# A nanobody against a RelE family toxin

The surface this nanobody covers lies near the N-terminus of its target, a RelE family toxin from a Sphingobacteriaceae type II toxin-antitoxin system. It comprises a strand, an adjoining loop and helices, where hydrophobic side chains lie among charged ones.

Target sequence, possibly a single domain: MNFEIEISEAFRKAAKSLAKKHPSFKKDLTEFLEILAEKPTSGTPLGGGLYKVRMSISSKGKGKSGGARVIICVIFKHGKILLADIYDKSDFDTVDEKRIIKNLRSEGFDI

Starting nanobody: DVQLVESGGGLVQPGGSLRLSCAASESIEGINFLAWYRQGPGEQRELVAVIILGIFIYYADSVKGRFTISRDNAKNMVYLLMSNLRPEDTAVYYCNRDKSSPWGQGTQVTVSS

Modelled complex:
């Protein structure tokens, strides 16, 4: 099954910020996206069609708390993976699913 | 489906240059993962260069500083400019989106003295 990668503006802005902070971010995101295209539902379900997926940030050199979380929505009937949000795990421990869905709707996504 | 057709390969001497082209059958403007891959004899297909999210470019360490990926949305083209070519760059080169699209036939690049 061929999955197209689609992104929200919230994701784009967050990704730019992380790329400034973490020298390895572009490499790590590239590797993450290659894996995601092959196995789009490997994350933890959050409800509302959202999944939380782990992504390494290699340059952090961290143990248990390293990496980022990527929030995705898989749209099987259209063969798309929507990247909804990304954040450094060390900055946030919980996910506000309701806020993410509200933002996606405000950007015009039909979810 | 977007079809991607590679061209521009050939035989070159070490230190030479080539520009590979990838023609898309439809608009590439909204595609968030556009990449060149290569596969050498008896080797696995490997990423060479990628444009992701329309804003980031990443190169494999083996080609960084020598290869340049670019795209022209108006012409629906992706390019790979290769310079200072080495024998280890010998491979079939493929362009693809997300690895989820069918692979084309590729274009052969041979670097030999």
């Amino acid at each position: 099954m061929n999955f197209e990668i689609e992104i929200s503006e919230a994701f784009r802005k967050a990704a730019k910020s992380l790329a400034k902070k973490h020298p390895s971010f572009k490499k790590d995101l590239t590797e993450f996206l290659e894996i995601l295209a092959e196995k789009p539902t490997s994350g933890t379900p959050l409800g509302g069609g959202l999944y939380k997926v782990r992504m390494s940030i290699s340059s952090k050199g961290k143990g248990k708390s390293g990496g980022a979380r990527v929030i995705i929505c898989v749209i099987f009937k259209h063969g798309k993976i929507l990247l909804a949000d990304i954040y450094d795990k060390s900055d946030f421990d919980t996910v506000d699913e309701k806020r993410i869905i509200k933002n996606l709707r405000s950007e015009g996504f039909d979810i | 489906d977007v079809q991607l057709v590679e061209s521009g390969g050939g035989l070159v001497q070490p230190g030479g240059s080539l520009r590979l082209s990838c023609a898309a059958s439809e608009s590439i403007e909204g595609i968030n993962f556009l990449a060149w891959y290569r596969q050498g004899p008896g080797e696995q297909r490997e990423l060479v260069a990628v444009i992701i999210l329309g804003i980031f470019i990443y190169y494999a360490d083996s080609v960084k500083g020598r290869f340049t990926i670019s795209r022209d949305n108006a012409k629906n083209m992706v390019y790979l400019l290769m310079s200072n070519l080495r024998p280890e760059d010998t491979a079939v080169y493929y362009c693809n989106r997300d690895k989820s699209s069918p692979w084309g036939q590729g274009t052969q690049v041979t670097v030999s003295s």

Every structure and outcome here is computed, and none has been verified by experiment. Numbering is sequential along each chain, without an antibody scheme. Each variant is built on and compared with the incumbent, the best design so far.

## CDR2 and the target's helices

Should F56L, in CDR2, bind worse than the incumbent?

Prediction: Yes, far worse. The binder's Phe56 rests against the target's Ala15, Ala19, Lys26 and Leu29. With leucine, no reliable complex emerges. Leucine is hydrophobic too, so the patch may need the breadth of a flat ring.

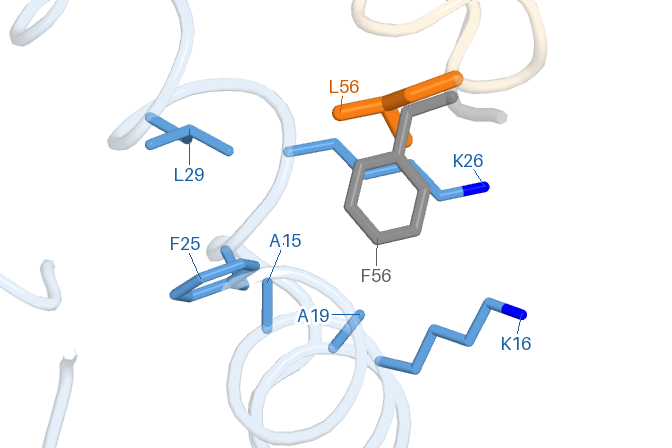
F56L laid onto the earlier pose near target Ala15, Ala19, Lys26 and Leu29, with the old side chain gray, the new one orange and target residues blue. In every panel, a dashed line is a polar contact in that particular model; the text follows the consensus of the predictions, so the two can differ.

Is F56Y, which keeps the ring, an improvement or a regression?

Prediction: A large regression, again without a dependable pose. Tyrosine adds only a hydroxyl, which may find neither room nor a hydrogen-bond partner among the target's alanines and leucine.

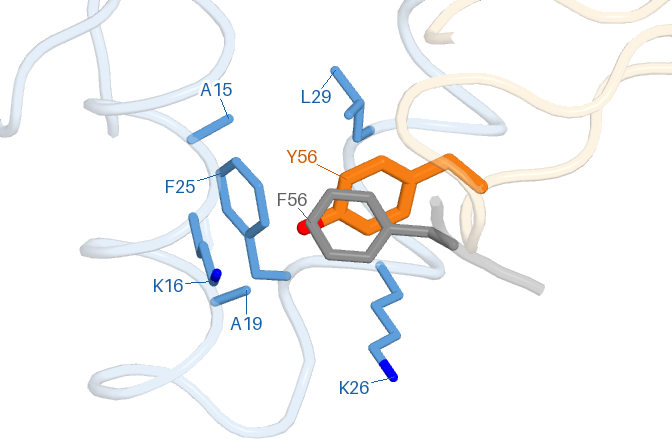
F56Y beside target Ala15, Ala19, Lys26 and Leu29.

Would F56W outcompete the incumbent for the target?

Prediction: No, it would plausibly lose by a wide margin. Tryptophan cannot be placed with confidence either. Aromatic character alone seems insufficient, and the double ring may be too bulky.

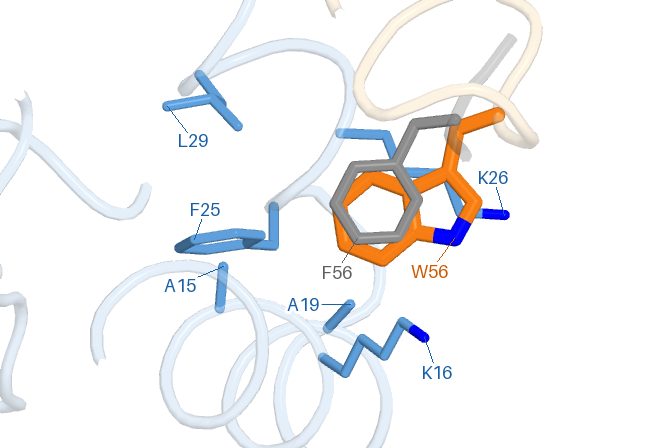
F56W beside target Ala15, Ala19, Phe25 and Leu29.

## CDR3, CDR2 and the charged surface

Can R97V/D98E, in CDR3, be regarded as beneficial?

Prediction: No, it is strongly detrimental. The binder's Arg97 forms a salt bridge with target Glu4, while its Asp98 lies against target Ile5. The variant has no settled pose. Valine cannot make that bridge, and glutamate extends a negative charge near an acidic surface, so either could be responsible.

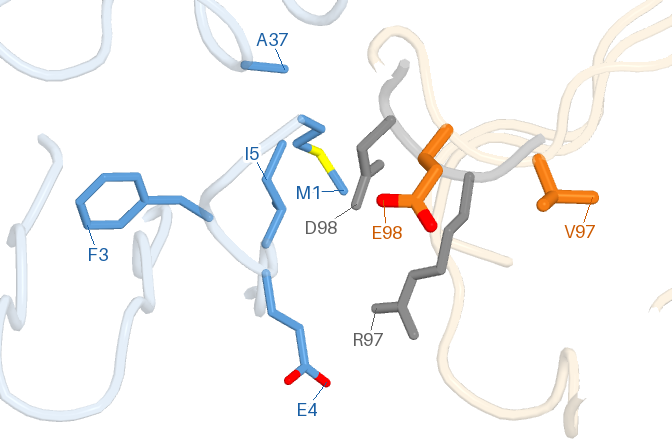
R97V/D98E near target Phe3, Glu4, Ile5 and Ala37.

Should we expect weaker binding from Y58R/K99R, spanning CDR2 and CDR3?

Prediction: Yes, much weaker. The binder's Tyr58 leans on target Lys27 and Thr30, and its Lys99 touches target Glu34 and pairs with Glu38. No credible pose remains. Arginine preserves the charge at 99, but at 58 it brings a positive charge toward the target's lysines, a possible source of repulsion.

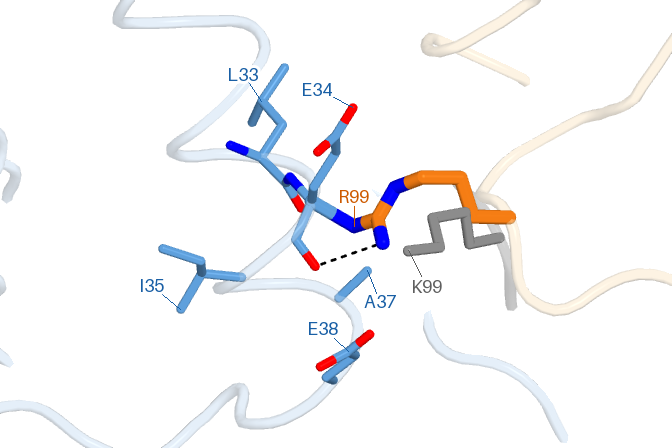
K99R near target Leu33, Glu34, Ala37 and Glu38.

Does V50R/R97K, also in CDR2 and CDR3, mark a gain or a setback?

Prediction: A severe setback, with no trustworthy complex. The binder's small Val50 fits against target Thr30, where arginine may be crowded. Lysine at 97 could in principle still pair with target Glu4, though with shorter reach. We cannot separate the two effects.

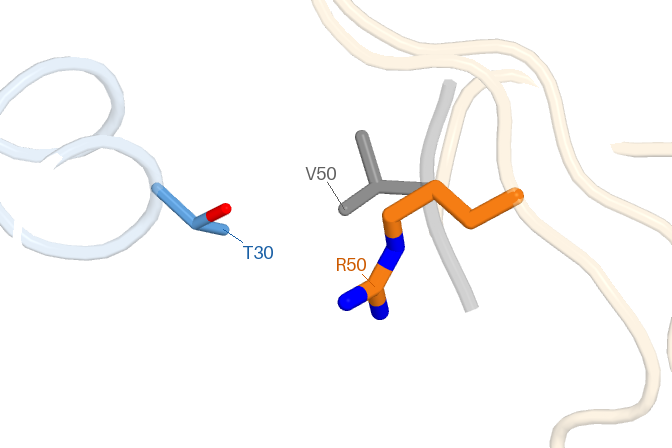
V50R beside target Thr30.

## Charges along the helices

Would F56K win a competition with the incumbent?

Prediction: No, it would probably fall far behind, and its placement is uncertain. Lysine trades the ring for a flexible, charged chain near the target's Lys16 and Lys26. Lost packing and repulsion could both contribute.

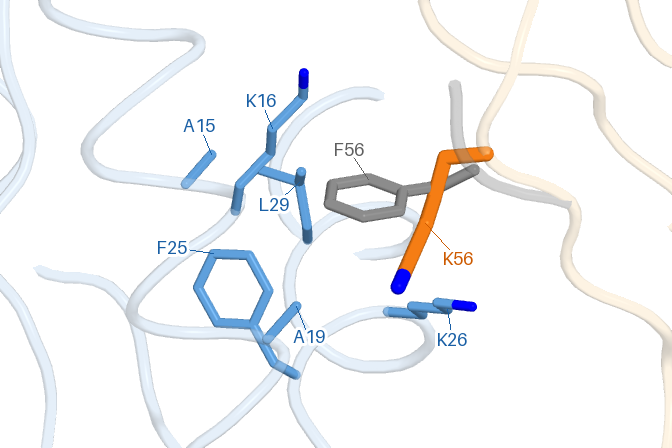
F56K laid onto the earlier pose near target Lys16, Ala19, Lys26 and Leu29.

Is F56D/S101N helpful for engaging the target?

Prediction: No, it is very harmful and yields no convincing pose. Aspartate might complement the target's lysines, but it cannot cover the hydrophobic patch. The binder's Ser101, in CDR3, only grazes target Asn2, so losing Phe56 is the likelier cause.

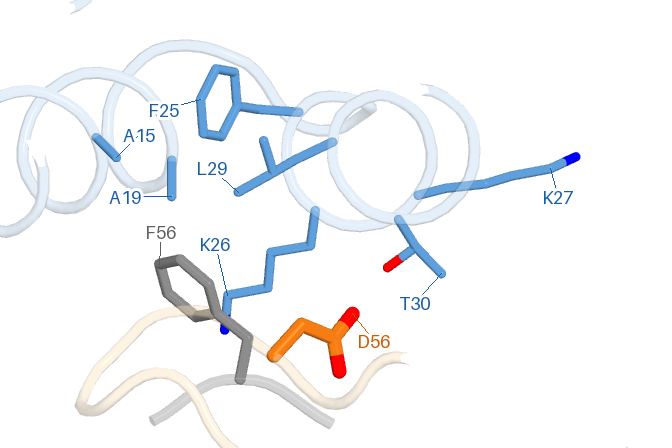
F56D near target Ala15, Ala19, Lys26 and Leu29.

Should L53E/K99R, in CDR2 and CDR3, bind worse than the incumbent?

Prediction: No, it should bind better. The binder's Leu53 lies against target Ile7, Phe11 and Leu29. Glutamate gives up that packing but keeps the backbone hydrogen bond to target Arg12, whose positive charge may suit it. Binder Arg99 drops the salt bridge to target Glu38, still touches Glu34 and gains a backbone hydrogen bond to Asn2.

Elsewhere in the binder, Ile55 reaches target Ile7, Tyr37 settles against target Glu34, and Asn32 gains a hydrogen bond to target Arg12 while losing packing on Ile5. The binder's Phe33 slips off target Thr30 and Glu34. Neither mutation can take sole credit, but K99R is evidently tolerable here, which casts suspicion on Y58R in the earlier pair. L53E/K99R becomes the incumbent.

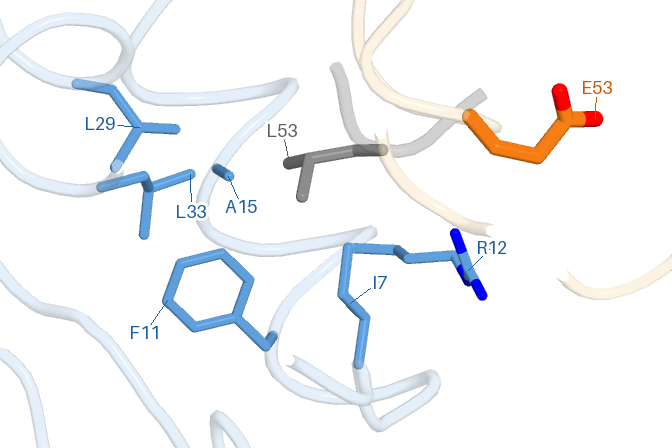
L53E near target Ile7, Phe11, Arg12 and Leu29.

## The middle of the interface

Is Y58H, in CDR2, an improvement or a regression?

Prediction: A regression. Histidine touches the same target residues as tyrosine: Lys26, Lys27 and Thr30. The binder even gains a salt bridge from Asp61 to target Lys27 and a contact from Ser100 to target Glu4. These contacts do not explain the decline, and Tyr58 stays.

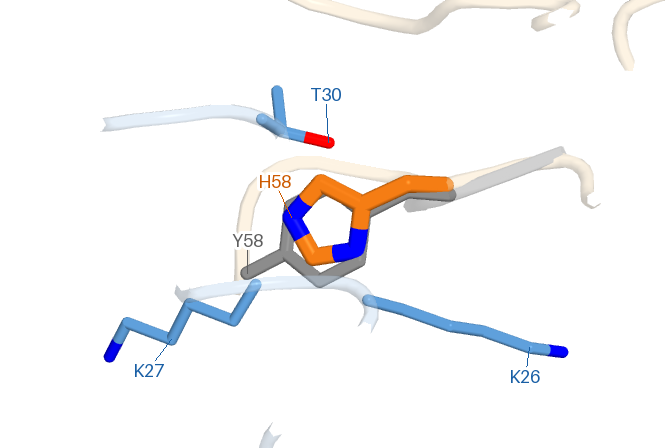
Y58H beside target Lys26, Lys27 and Thr30.

Would F33H/G54L, in CDR1 and CDR2, outcompete the incumbent?

Prediction: No, it would likely lose heavily. The binder's Phe33 packs against target Leu33, whereas the smaller, more polar histidine only brushes Leu33 and Glu34. Binder Gly54 skims target Arg12 and Lys16, and leucine makes firmer contact with Arg12. That gain may be outweighed by the lost ring packing, or by the loss of glycine's backbone freedom.

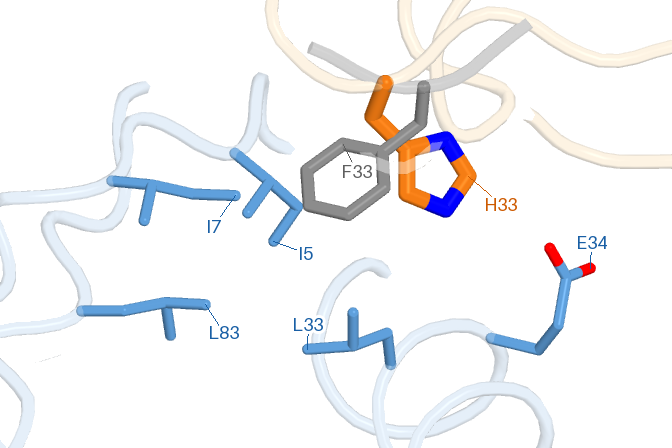
F33H near target Ile5, Ile7, Leu33 and Glu34.

Can I52L, in CDR2, be counted as beneficial?

Prediction: Yes, it is beneficial. In the incumbent, the binder's Ile52 makes only glancing contact with target Ile7, Thr30 and Leu33. Leucine nestles against Ile7, Leu29 and Leu33. These side chains are isomers, so the gain probably comes from shape: branching farther from the backbone seems to fill this hydrophobic patch better. I52L is carried forward.

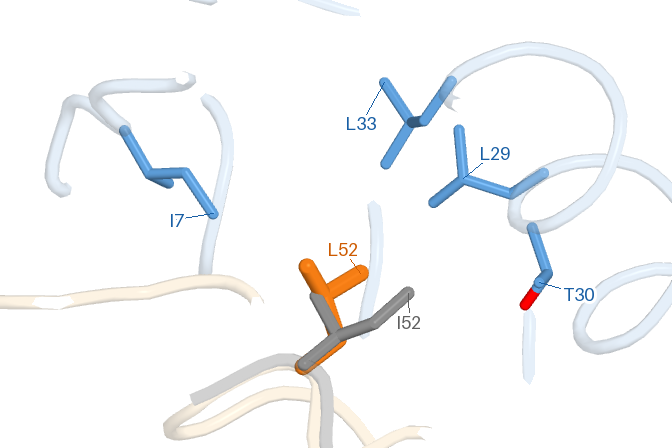
I52L beside target Ile7, Leu29, Thr30 and Leu33.

## The glutamates and their neighbours

Will R99I/S100K, in CDR3, bind less well than the incumbent?

Prediction: Yes, far less well, with no reliable pose. In the incumbent, binder Arg99 now forms a salt bridge with target Glu34, and Ser100 sits against target Asn2. Isoleucine removes the bridge, while lysine may be too long for serine's place. Moving the positive charge one position along apparently does not compensate.

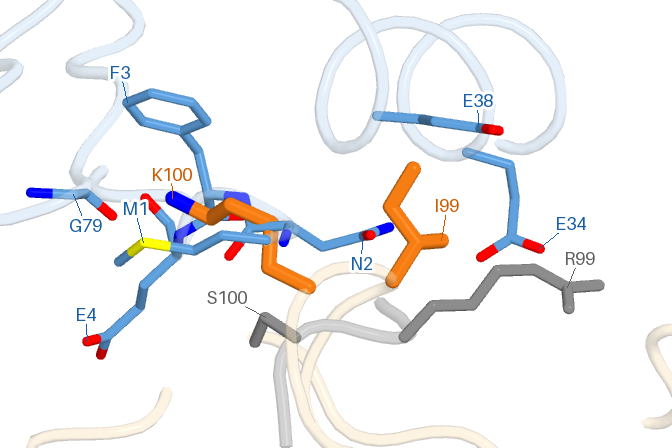
R99I/S100K laid onto the earlier pose near target Asn2, Glu4, Glu34 and Glu38.

With Leu52 in the binder, is Y58H a step forward or back?

Prediction: Neither; it performs on par. Histidine again keeps tyrosine's contacts with target Lys26, Lys27 and Thr30, and the binder's Leu47 now meets Thr30 too. The cost of a mutation can evidently depend on its background, although the contacts do not show why. The incumbent keeps Tyr58.

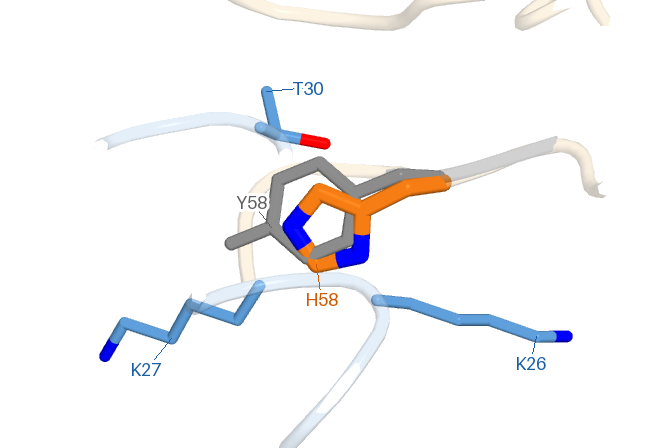
Y58H with target Lys26, Lys27 and Thr30.

Would D98T, in CDR3, beat the incumbent to the target?

Prediction: Yes, plausibly it would. The binder's Asp98 touches target Ile5 but holds its negative charge close to target Glu34. Neutral threonine rests on target Ala37 instead, probably relieving that repulsion. Meanwhile, binder Asn32 regains a hydrogen bond to the backbone of target Ile5, and binder Phe33 recovers its packing on target Thr30 and Glu34. D98T joins the incumbent.

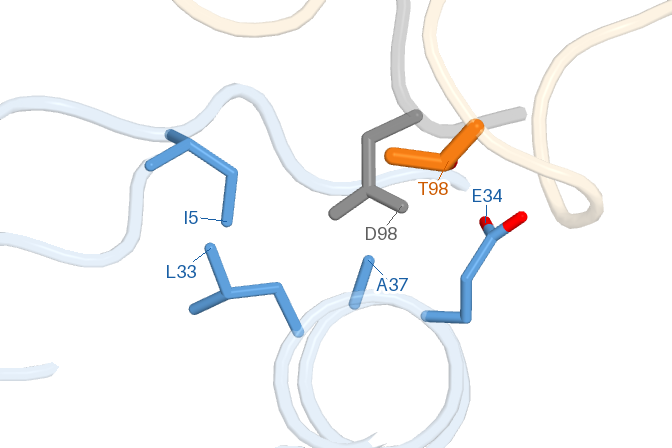
D98T near target Ile5, Leu33, Glu34 and Ala37.

Does F33Y/F56T, in CDR1 and CDR2, favor engagement?

Prediction: No, it is detrimental. Binder Tyr33 keeps contact with target Leu33, reaches Ile5 and hydrogen-bonds to Glu34, but leaves Thr30. Binder Thr56 scarcely reaches target Lys26, where phenylalanine covers Phe25, Lys26 and Leu29.

The binder's Glu53 also loses its backbone hydrogen bond to target Arg12, and its Ile55 leaves target Lys16. Its Asn32 shifts its hydrogen bond from the backbone of target Ile5 to that of Ile7, and its Leu47 and Ser100 pick up target Glu34 and Ala37, respectively. The loosened CDR2 is a plausible cause, though neither mutation is isolated.

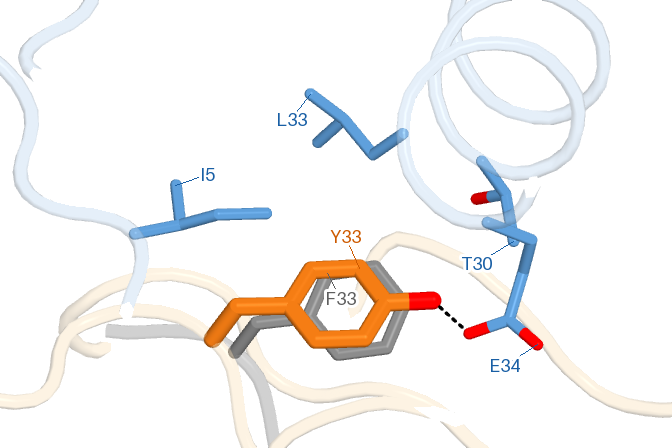
F33Y beside target Ile5, Thr30, Leu33 and Glu34.

Should F56R/R97V bind worse than the incumbent?

Prediction: Yes, far worse, and the complex cannot be placed with confidence. The binder gives up both the ring against target Phe25, Lys26 and Leu29 and the salt bridge to target Glu4. Either loss might suffice.

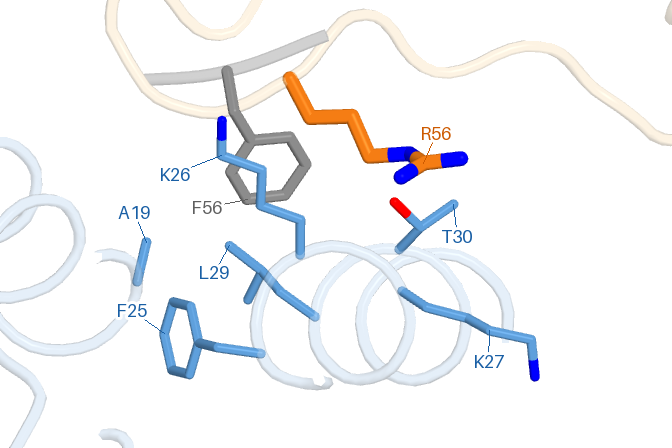
F56R near target Phe25, Lys26, Lys27 and Leu29.

## What this surface asks of a binder

The best design carries I52L/L53E/D98T/K99R. It is predicted to bind far better than the starting nanobody, with a confidently modelled interface.

Final nanobody: DVQLVESGGGLVQPGGSLRLSCAASESIEGINFLAWYRQGPGEQRELVAVILEGIFIYYADSVKGRFTISRDNAKNMVYLLMSNLRPEDTAVYYCNRTRSSPWGQGTQVTVSS

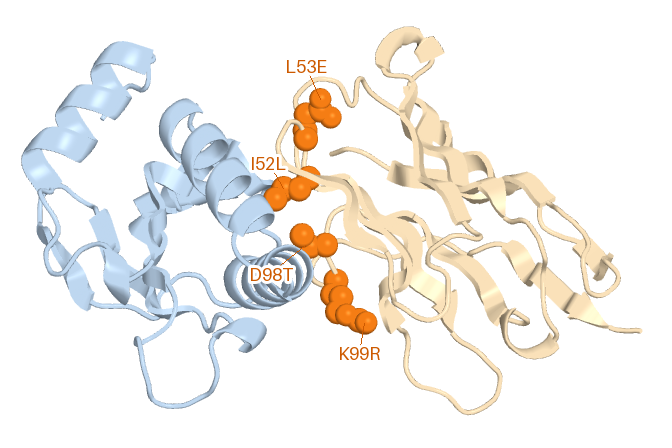
The whole final complex, with the target pale blue, the binder pale orange and side chains that differ from the start as orange spheres.

The predictions favor a closely fitted hydrophobic centre. The binder's Leu52 covers target Ile7, Leu29 and Leu33, flanked by binder Phe33, Val50 and Ile55. Position 56 appears especially demanding: every variant replacing its phenylalanine fares worse, even with another aromatic ring. Tyrosine is the safer choice at 58, where histidine at best matches it.

Around that centre, the predictions favor complementary polar groups. The binder's Arg97 and Arg99 pair with target Glu4 and Glu34, with neutral Thr98 between them. Its Asn32 hydrogen-bonds to the target's strand, and its framework Tyr37 to target Glu34. Binder Glu53 sits by target Arg12, though its benefit is seen only together with Arg99.

They disfavor changing the size or polarity of binder Phe56 and keeping an acid at 98, beside target Glu34. On the weaker evidence of paired mutations, they also argue against arginine at binder positions 50 and 58, histidine at 33, and removing the positive charge at 97 or 99.